# Nanobody variants against shikimate kinase

The target, shikimate kinase from Eubacteriales: MKNVILIGFMGAGKTTVGERYAKKHGLPMVDTDWLIEERAGMTISEIFAQKGEDEFRRTETAVLQTLLSDTQEKVISVGGGLPLREENRRLLKQLGTVIYLEVNPDTVLKRLKGDTTRPLLQGGDVTRRVEELIAARGPIYREAAGLIVDVNGRSVGEIVTELEERMGFE

The starting nanobody, numbered sequentially along its chain: QGQLVESGGGLVQPGGSLRLSCADAGDLFVYSDMAWYRQAPGKERELVARINYRGRTNYADFVKGRFTISRDNAKSTLYLQMNSLKPEDTAMYYCARWSRIEDNKFYWGQGTRVTVSA

In silico complex, binder last:
Amino acid sequence: MKNVILIGFMGAGKTTVGERYAKKHGLPMVDTDWLIEERAGMTISEIFAQKGEDEFRRTETAVLQTLLSDTQEKVISVGGGLPLREENRRLLKQLGTVIYLEVNPDTVLKRLKGDTTRPLLQGGDVTRRVEELIAARGPIYREAAGLIVDVNGRSVGEIVTELEERMGFE
Amino acid sequence: QGQLVESGGGLVQPGGSLRLSCADAGDLFVYSDMAWYRQAPGKERELVARINYRGRTNYADFVKGRFTISRDNAKSTLYLQMNSLKPEDTAMYYCARWSRIEDNKFYWGQGTRVTVSA
């Protein structure tokens, strides 16, 4: 099983990089959040509200188990919280090559600046929270990954080219 | 950070009005989607209204124009203006917040009670 699996913090470009890589290599692409919503018949927010966090986490794991039974090679974009549980990290490693798209706080904050009319303030509450989350998650993502790719300051094309080189595509 | 504090509940006559508030002590209010849910005794928790971080709103069908959700980003506070209250609106009202930054993890307040009594 040789799925191409993209993990990382929001703003790392998992969907954009995954879509470009998938298109270039003729692979289907899936997103674990899309599969969770499809399986549940409701949005993720509705799952949390109606079923609770424990059921959401079980659904994350169930989606991975379903993917294990699928023999078609795919690009899989993984929700940022999914790799935080050890059971899910073990399943991701069985699914294929786990690639951590590593992003720093500055890159994430620049992306958030484009998503709201409120200006981001340096050293503000959002900055501190993003720094905390990246620092807390980084070691976990590194442990889960077979490859680590720095995405800061790089175009989608540059990132896809590095993935091709490291995955052995030419 | 998931500390949400609701206020503004209470006892009101049918046809009356209340304004619920939810103060968010966390750092992510401006980048969060938010909602009001309610739970009547013996019933499941149900959506009342939601508002995304850009201000787009969505209401449950039973609201029928009686309630208005709003947010004040400067005060990190979510509101629910409730008009034309009916006895069937009696419930515990909960504030909820989630953000893509935290992978859509849901944070809940402790709730504020609304009683509409004839």

Every structure and outcome here was computed, not measured in an assay.

## CDR1 and the target helix around D125

The first design swapped one CDR1 residue, D27R, where the aspartate had rested against target D125. With this swap, affinity was predicted to stay put. The arginine still touched D125 and formed a salt bridge with target E132, but it also sat near the positive target R128, so attraction and repulsion may have cancelled. The starting sequence remained the baseline.

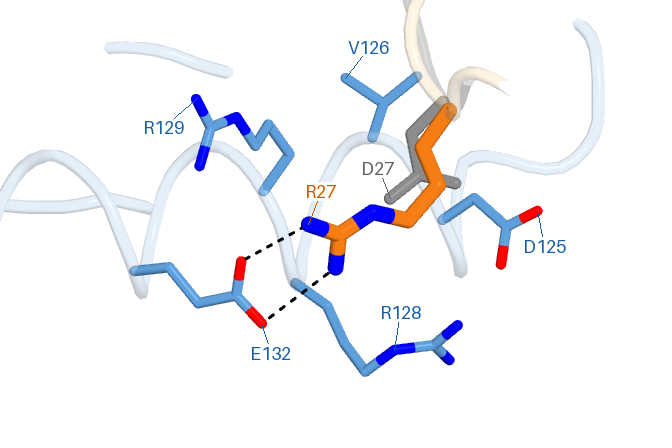
D27R near target D125, V126, R128, R129 and E132, with the old side chain gray, the new one orange and target residues blue. Here and below, any dashes link polar atoms that lie close in one sampled model; the text follows the consensus of the predictions, so the two can differ.

## CDR3 and its hydrophobic and charged partners

I101V/D103G/F106L changed three CDR3 residues. I101 had touched target M10 and L112, D103 had engaged target G80, G81 and R137, and F106 had lain against target S45, F48 and A49. In terms of predicted binding, this was a large step backward. The nanobody could not be placed reliably. Losing the aspartate's salt bridge and hydrogen bond may have mattered, but all three side chains shrank together.

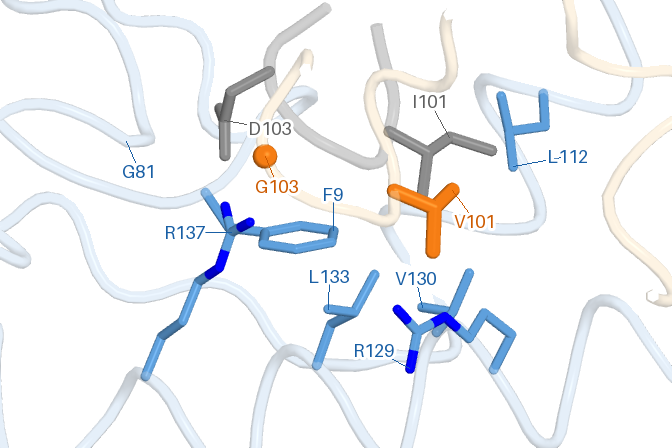
D103G and I101V laid onto the earlier pose, with target F9, G81, L112, R129, V130, L133 and R137.

F106L was then made alone, replacing the ring that met target S45, F48 and A49. Once it was introduced, the prediction showed looser binding. No dependable structure emerged, though the smaller leucine plausibly covered too little of the helical patch in this background.

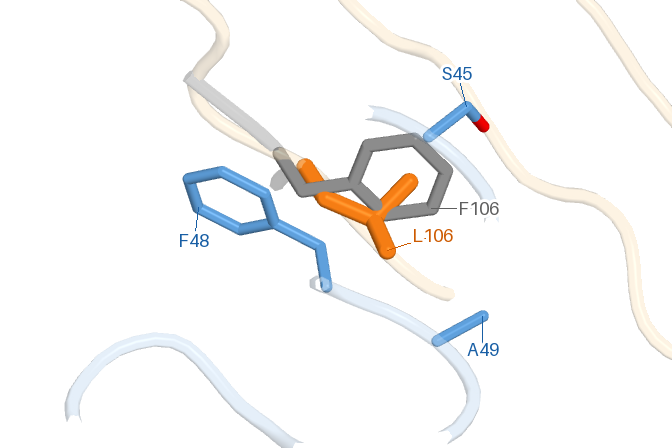
F106L with target S45, F48 and A49.

K105I replaced a CDR3 lysine that lay against target E53. Its predicted status was affinity greatly diminished versus the baseline. The new contacts were uncertain, but a branched hydrocarbon probably suited the acidic neighbor less than a flexible, positive side chain did.

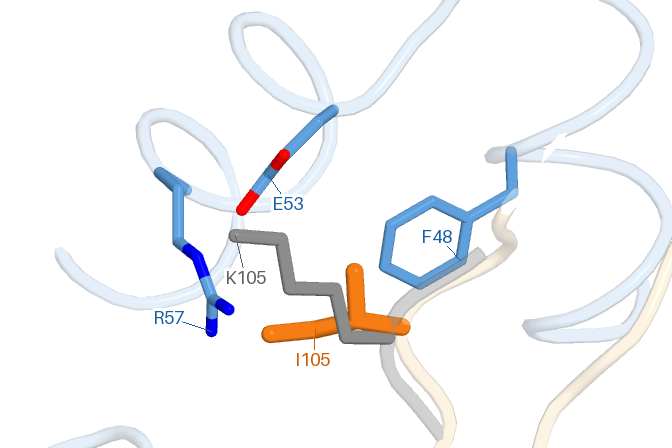
K105I with target F48, E53 and R57.

## The target surface from L112 to E132

V30S/R54H/E102Q involved all three CDRs. V30 had touched target R118, while R54 and E102 had formed salt bridges with target D115 and R129, respectively. With these swaps, affinity was expected to fall sharply. No reliable complex was obtained. Removing two charge pairs was a possible cause, although no single swap could be blamed.

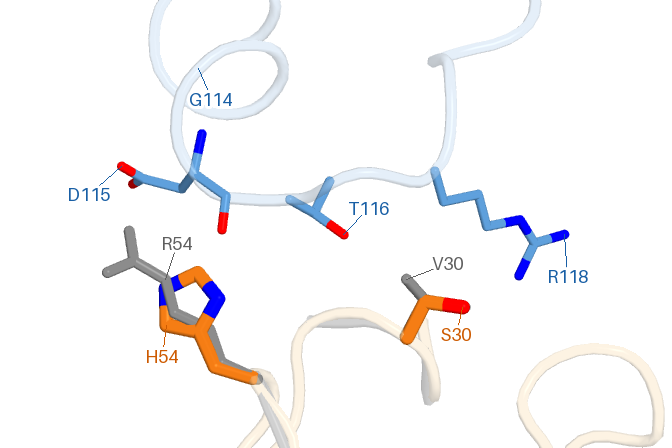
R54H and V30S laid onto the earlier pose, with target G114, D115, T116 and R118.

D27R/Y31L altered CDR1, where D27 had touched target D125 and Y31 had nestled against target L112, T116, L120 and V126. In terms of predicted binding, the pair was an improvement, and it became the baseline.

R27 touched target D125 and R129 and bridged to E132, while L31 kept the tyrosine's three hydrophobic partners. Binder V30 reached target L120 and binder I101 reached target L133, although binder Y53 lost its hydrogen bond to the target D115 backbone. Since D27R alone had been neutral, Y31L probably mattered, by itself or together with R27, perhaps because leucine fitted the nonpolar patch better.

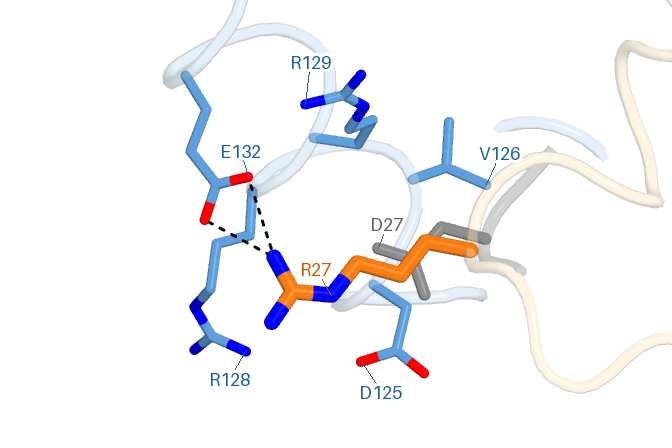
D27R with target D125, V126, R128, R129 and E132.

## CDR3 and the loops beside it

D103E/N104R changed adjacent CDR3 residues. D103 had touched target G80, hydrogen-bonded to the G81 backbone and paired with R137, and N104 had touched target I44. With both introduced, the prediction showed much looser binding. The binding geometry was unresolved. Glutamate kept the charge, so its extra length or the bulky, positive arginine may have disturbed a close fit.

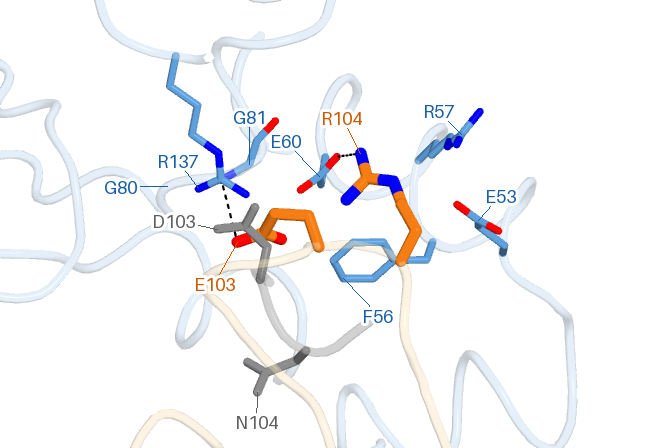
D103E and N104R with target E53, F56, R57, E60, G80, G81 and R137.

In R27D/N58K/N104K, the outgoing R27 had contacted target D125, R129 and E132, and N104 had met target I44. N58 in CDR2 had no steady partner. The design's computed status was affinity far below the baseline. Without a trustworthy structure the cause stayed open, though this design and the previous one both put a long, positive residue at 104.

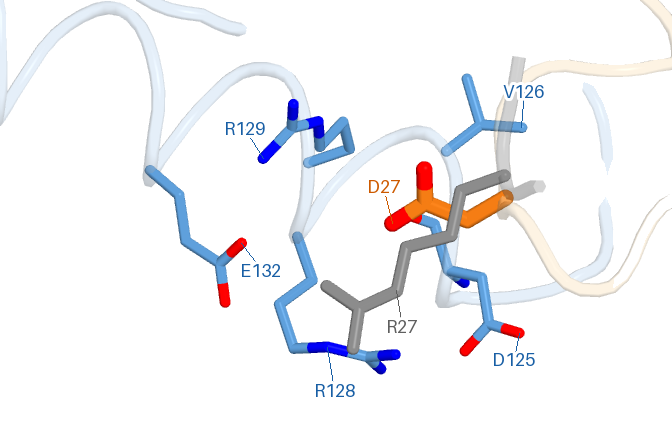
R27D with target D125, V126, R128, R129 and E132.

R27D/R54G/F106L removed the same CDR1 arginine, along with R54, which now only grazed target D115, and the ring against target S45, F48 and A49. With these swaps, affinity was predicted to decrease. D27 sat beside the like charge of target D125, G54 had no steady partner, and L106 kept only F48 and A49. Binder V30 also left target L120. Repulsion at 27 may have contributed, but it was not isolated.

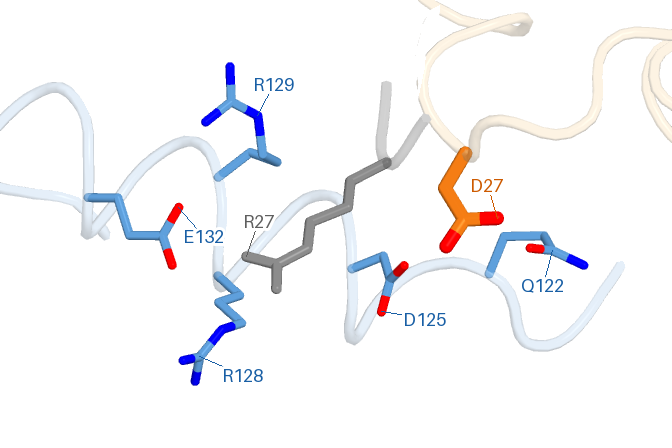
R27D with target Q122, D125, R128, R129 and E132.

F106L was next made alone on the D27R/Y31L baseline, where the ring still met target S45, F48 and A49. In terms of predicted binding, it was neither a gain nor a loss. Leucine held F48 and A49, and binder W98 gained a hydrogen bond to the S45 backbone. Binder R27 lost target R129 and E132, and binder K105 lost target F48. The revised CDR1 may have made the ring dispensable, but the baseline stayed unchanged.

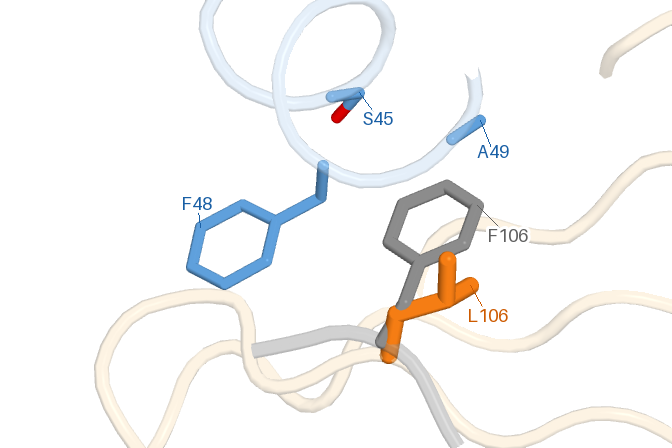
F106L with target S45, F48 and A49.

Y53K/W98N/K105W spanned CDR2 and CDR3. Y53 had no lasting contact, W98 had rested on target S45, and K105 had touched target F48 and formed a salt bridge with target E53. When these swaps went in, modelled binding became far looser. The nanobody's placement was unclear, but losing the tryptophan's broad face or the lysine's charge could have been responsible.

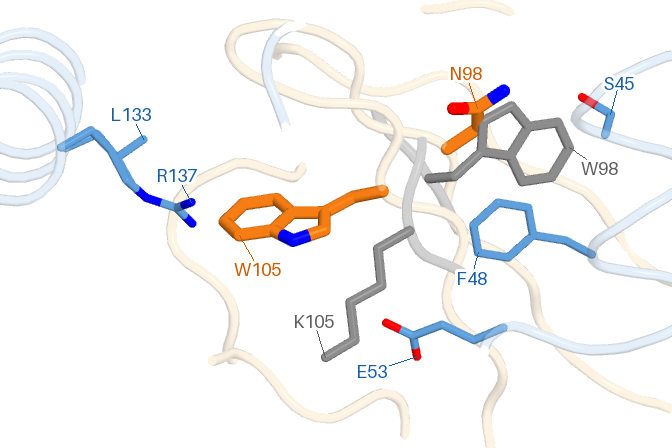
K105W and W98N with target S45, F48, E53, L133 and R137.

Y53S/R54N/F106L replaced the unengaged Y53, the R54 that brushed target D115, and the ring on target S45, F48 and A49. Its predicted status was improved affinity, and all three swaps entered the baseline. S53 and N54 lightly touched target R118, N54 also brushed D115, and L106 held F48 and A49. Binder L28 gained target V126, while binder R27 lost target R129. Because F106L alone had been neutral here, the smaller CDR2 residues probably helped, although their faint contacts did not explain how.

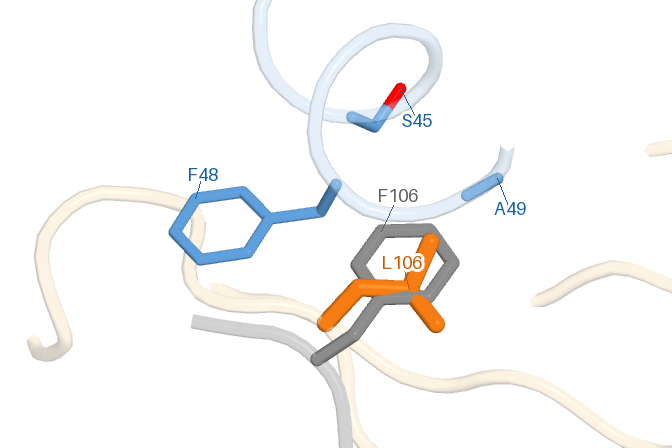
F106L with target S45, F48 and A49.

## The target helix and the loops at M10 and G80

R27N/I101E changed R27, which lay against target D125 and near R128, and I101, which touched target M10 and L112. With this pair, affinity was expected to drop steeply. No convincing arrangement emerged. A carboxylate among nonpolar side chains was probably costly, though losing the arginine may also have counted.

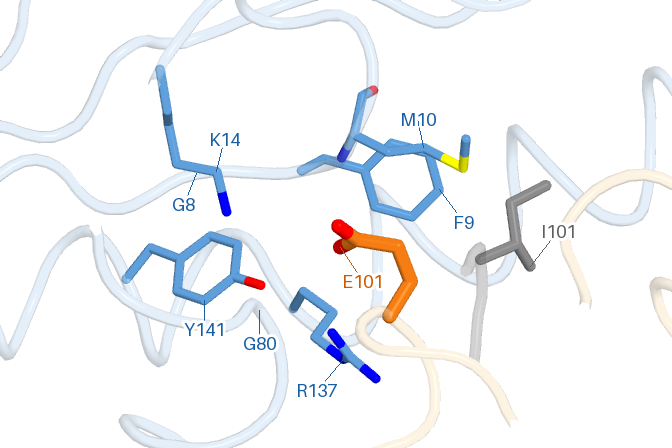
I101E with target G8, F9, M10, K14, G80, R137 and Y141.

R27D alone reversed the charge beside target D125 and R128. In terms of predicted binding, it was a step backward from the baseline. The aspartate formed salt bridges with target R128 and R129 but sat close to the negative D125. That repulsion may have outweighed the new pairs here, but the two residues had tied in the starting background, so the preference seemed to depend on context.

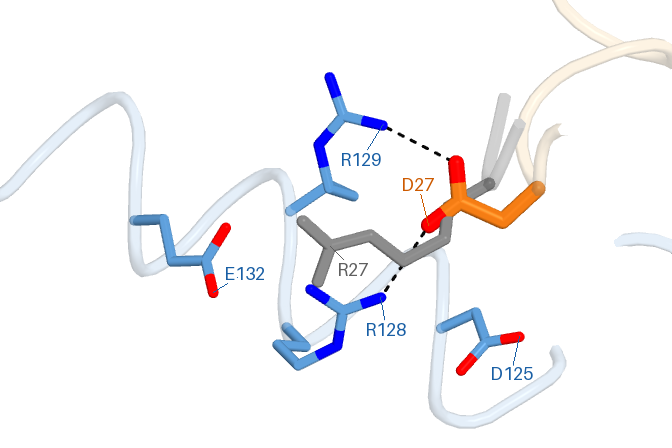
R27D with target D125, R128, R129 and E132.

L28D replaced the neighboring CDR1 leucine, which had leaned on target V126 and R129. Once it was introduced, the prediction showed tighter binding, and this design became the baseline. D28 only skimmed V126. In CDR3, R100 gained target L112 and I101 gained target R129, while K105 lost its salt bridge to target E53. Removing the leucine may have let CDR3 settle against the helix, since the aspartate's own contacts explained little.

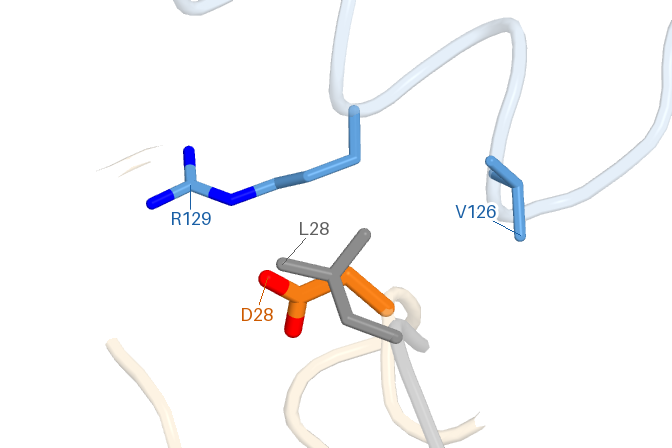
L28D with target V126 and R129.

R100L/N104L/K105N altered CDR3. R100 had lain against target M10 and L112, N104 had brushed target I44, S45 and F48, and K105 had grazed target F48 and E53. The design's computed status was greatly diminished affinity. Its contacts could not be assigned, but losing two positive charges or the arginine's long reach may have unsettled the loop.

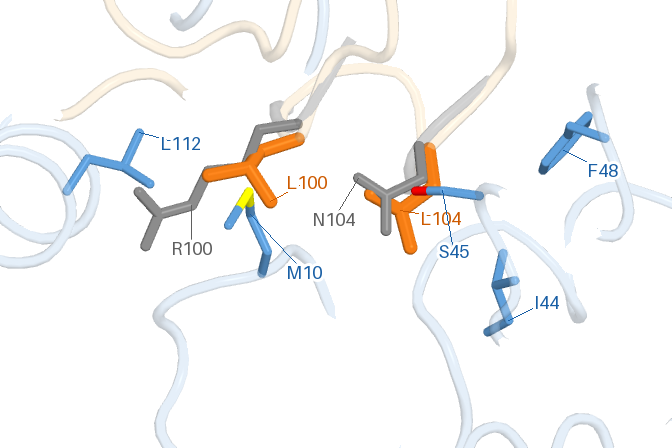
R100L and N104L laid onto the earlier pose, with target M10, I44, S45, F48 and L112.

R27E/D103Y/L106I changed three contact points. R27 had touched target D125, shared a backbone hydrogen bond with V126 and bridged to E132. D103 had bonded to the target G80 and G81 backbone and to R137, and L106 had touched target F48 and A49. With these swaps, affinity was predicted to decrease greatly. No reliable structure resulted. Tyrosine probably could not replace the compact carboxylate, though the other swaps may have shared the cost.

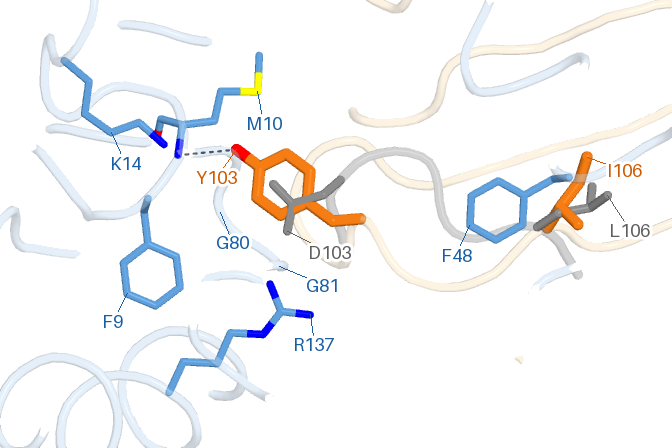
D103Y and L106I with target F9, M10, K14, F48, G80, G81 and R137.

## The interface as a whole

The best design carried D27R/L28D/Y31L/Y53S/R54N/F106L. It had a confidently modelled interface and was predicted to bind far better than the start.

Its sequence: QGQLVESGGGLVQPGGSLRLSCADAGRDFVLSDMAWYRQAPGKERELVARINSNGRTNYADFVKGRFTISRDNAKSTLYLQMNSLKPEDTAMYYCARWSRIEDNKLYWGQGTRVTVSA

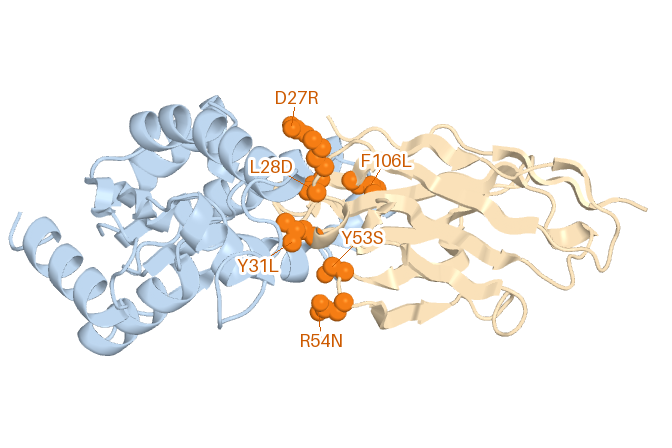
The whole final complex, with the target pale blue, the binder pale orange and side chains that differ from the start as orange spheres.

The predictions favored an interface carried mainly by CDR3. Its polar anchors were a short acid at 103, reaching the target G80 and G81 backbone and R137, and a glutamate at 102, paired with target R129. A long arginine at 100 covered target M10 and L112, and a hydrophobic isoleucine at 101 met target R129, V130 and L133. Binder W98 held target S45, while L106 covered target F48 and A49, with framework Y37 and W108 also on A49. Leucine matched phenylalanine at 106 only after CDR1 had changed.

Outside CDR3, the predictions favored arginine at 27 near target D125 and E132, aspartate at 28, leucine at 31 and small polar residues at 53 and 54. They disfavored isoleucine in place of K105 and, in the later background, aspartate at 27. Every design that replaced binder W98 or any residue from R100 to K105 was predicted to bind far worse, so those positions appeared best left alone, although only K105 was changed in isolation.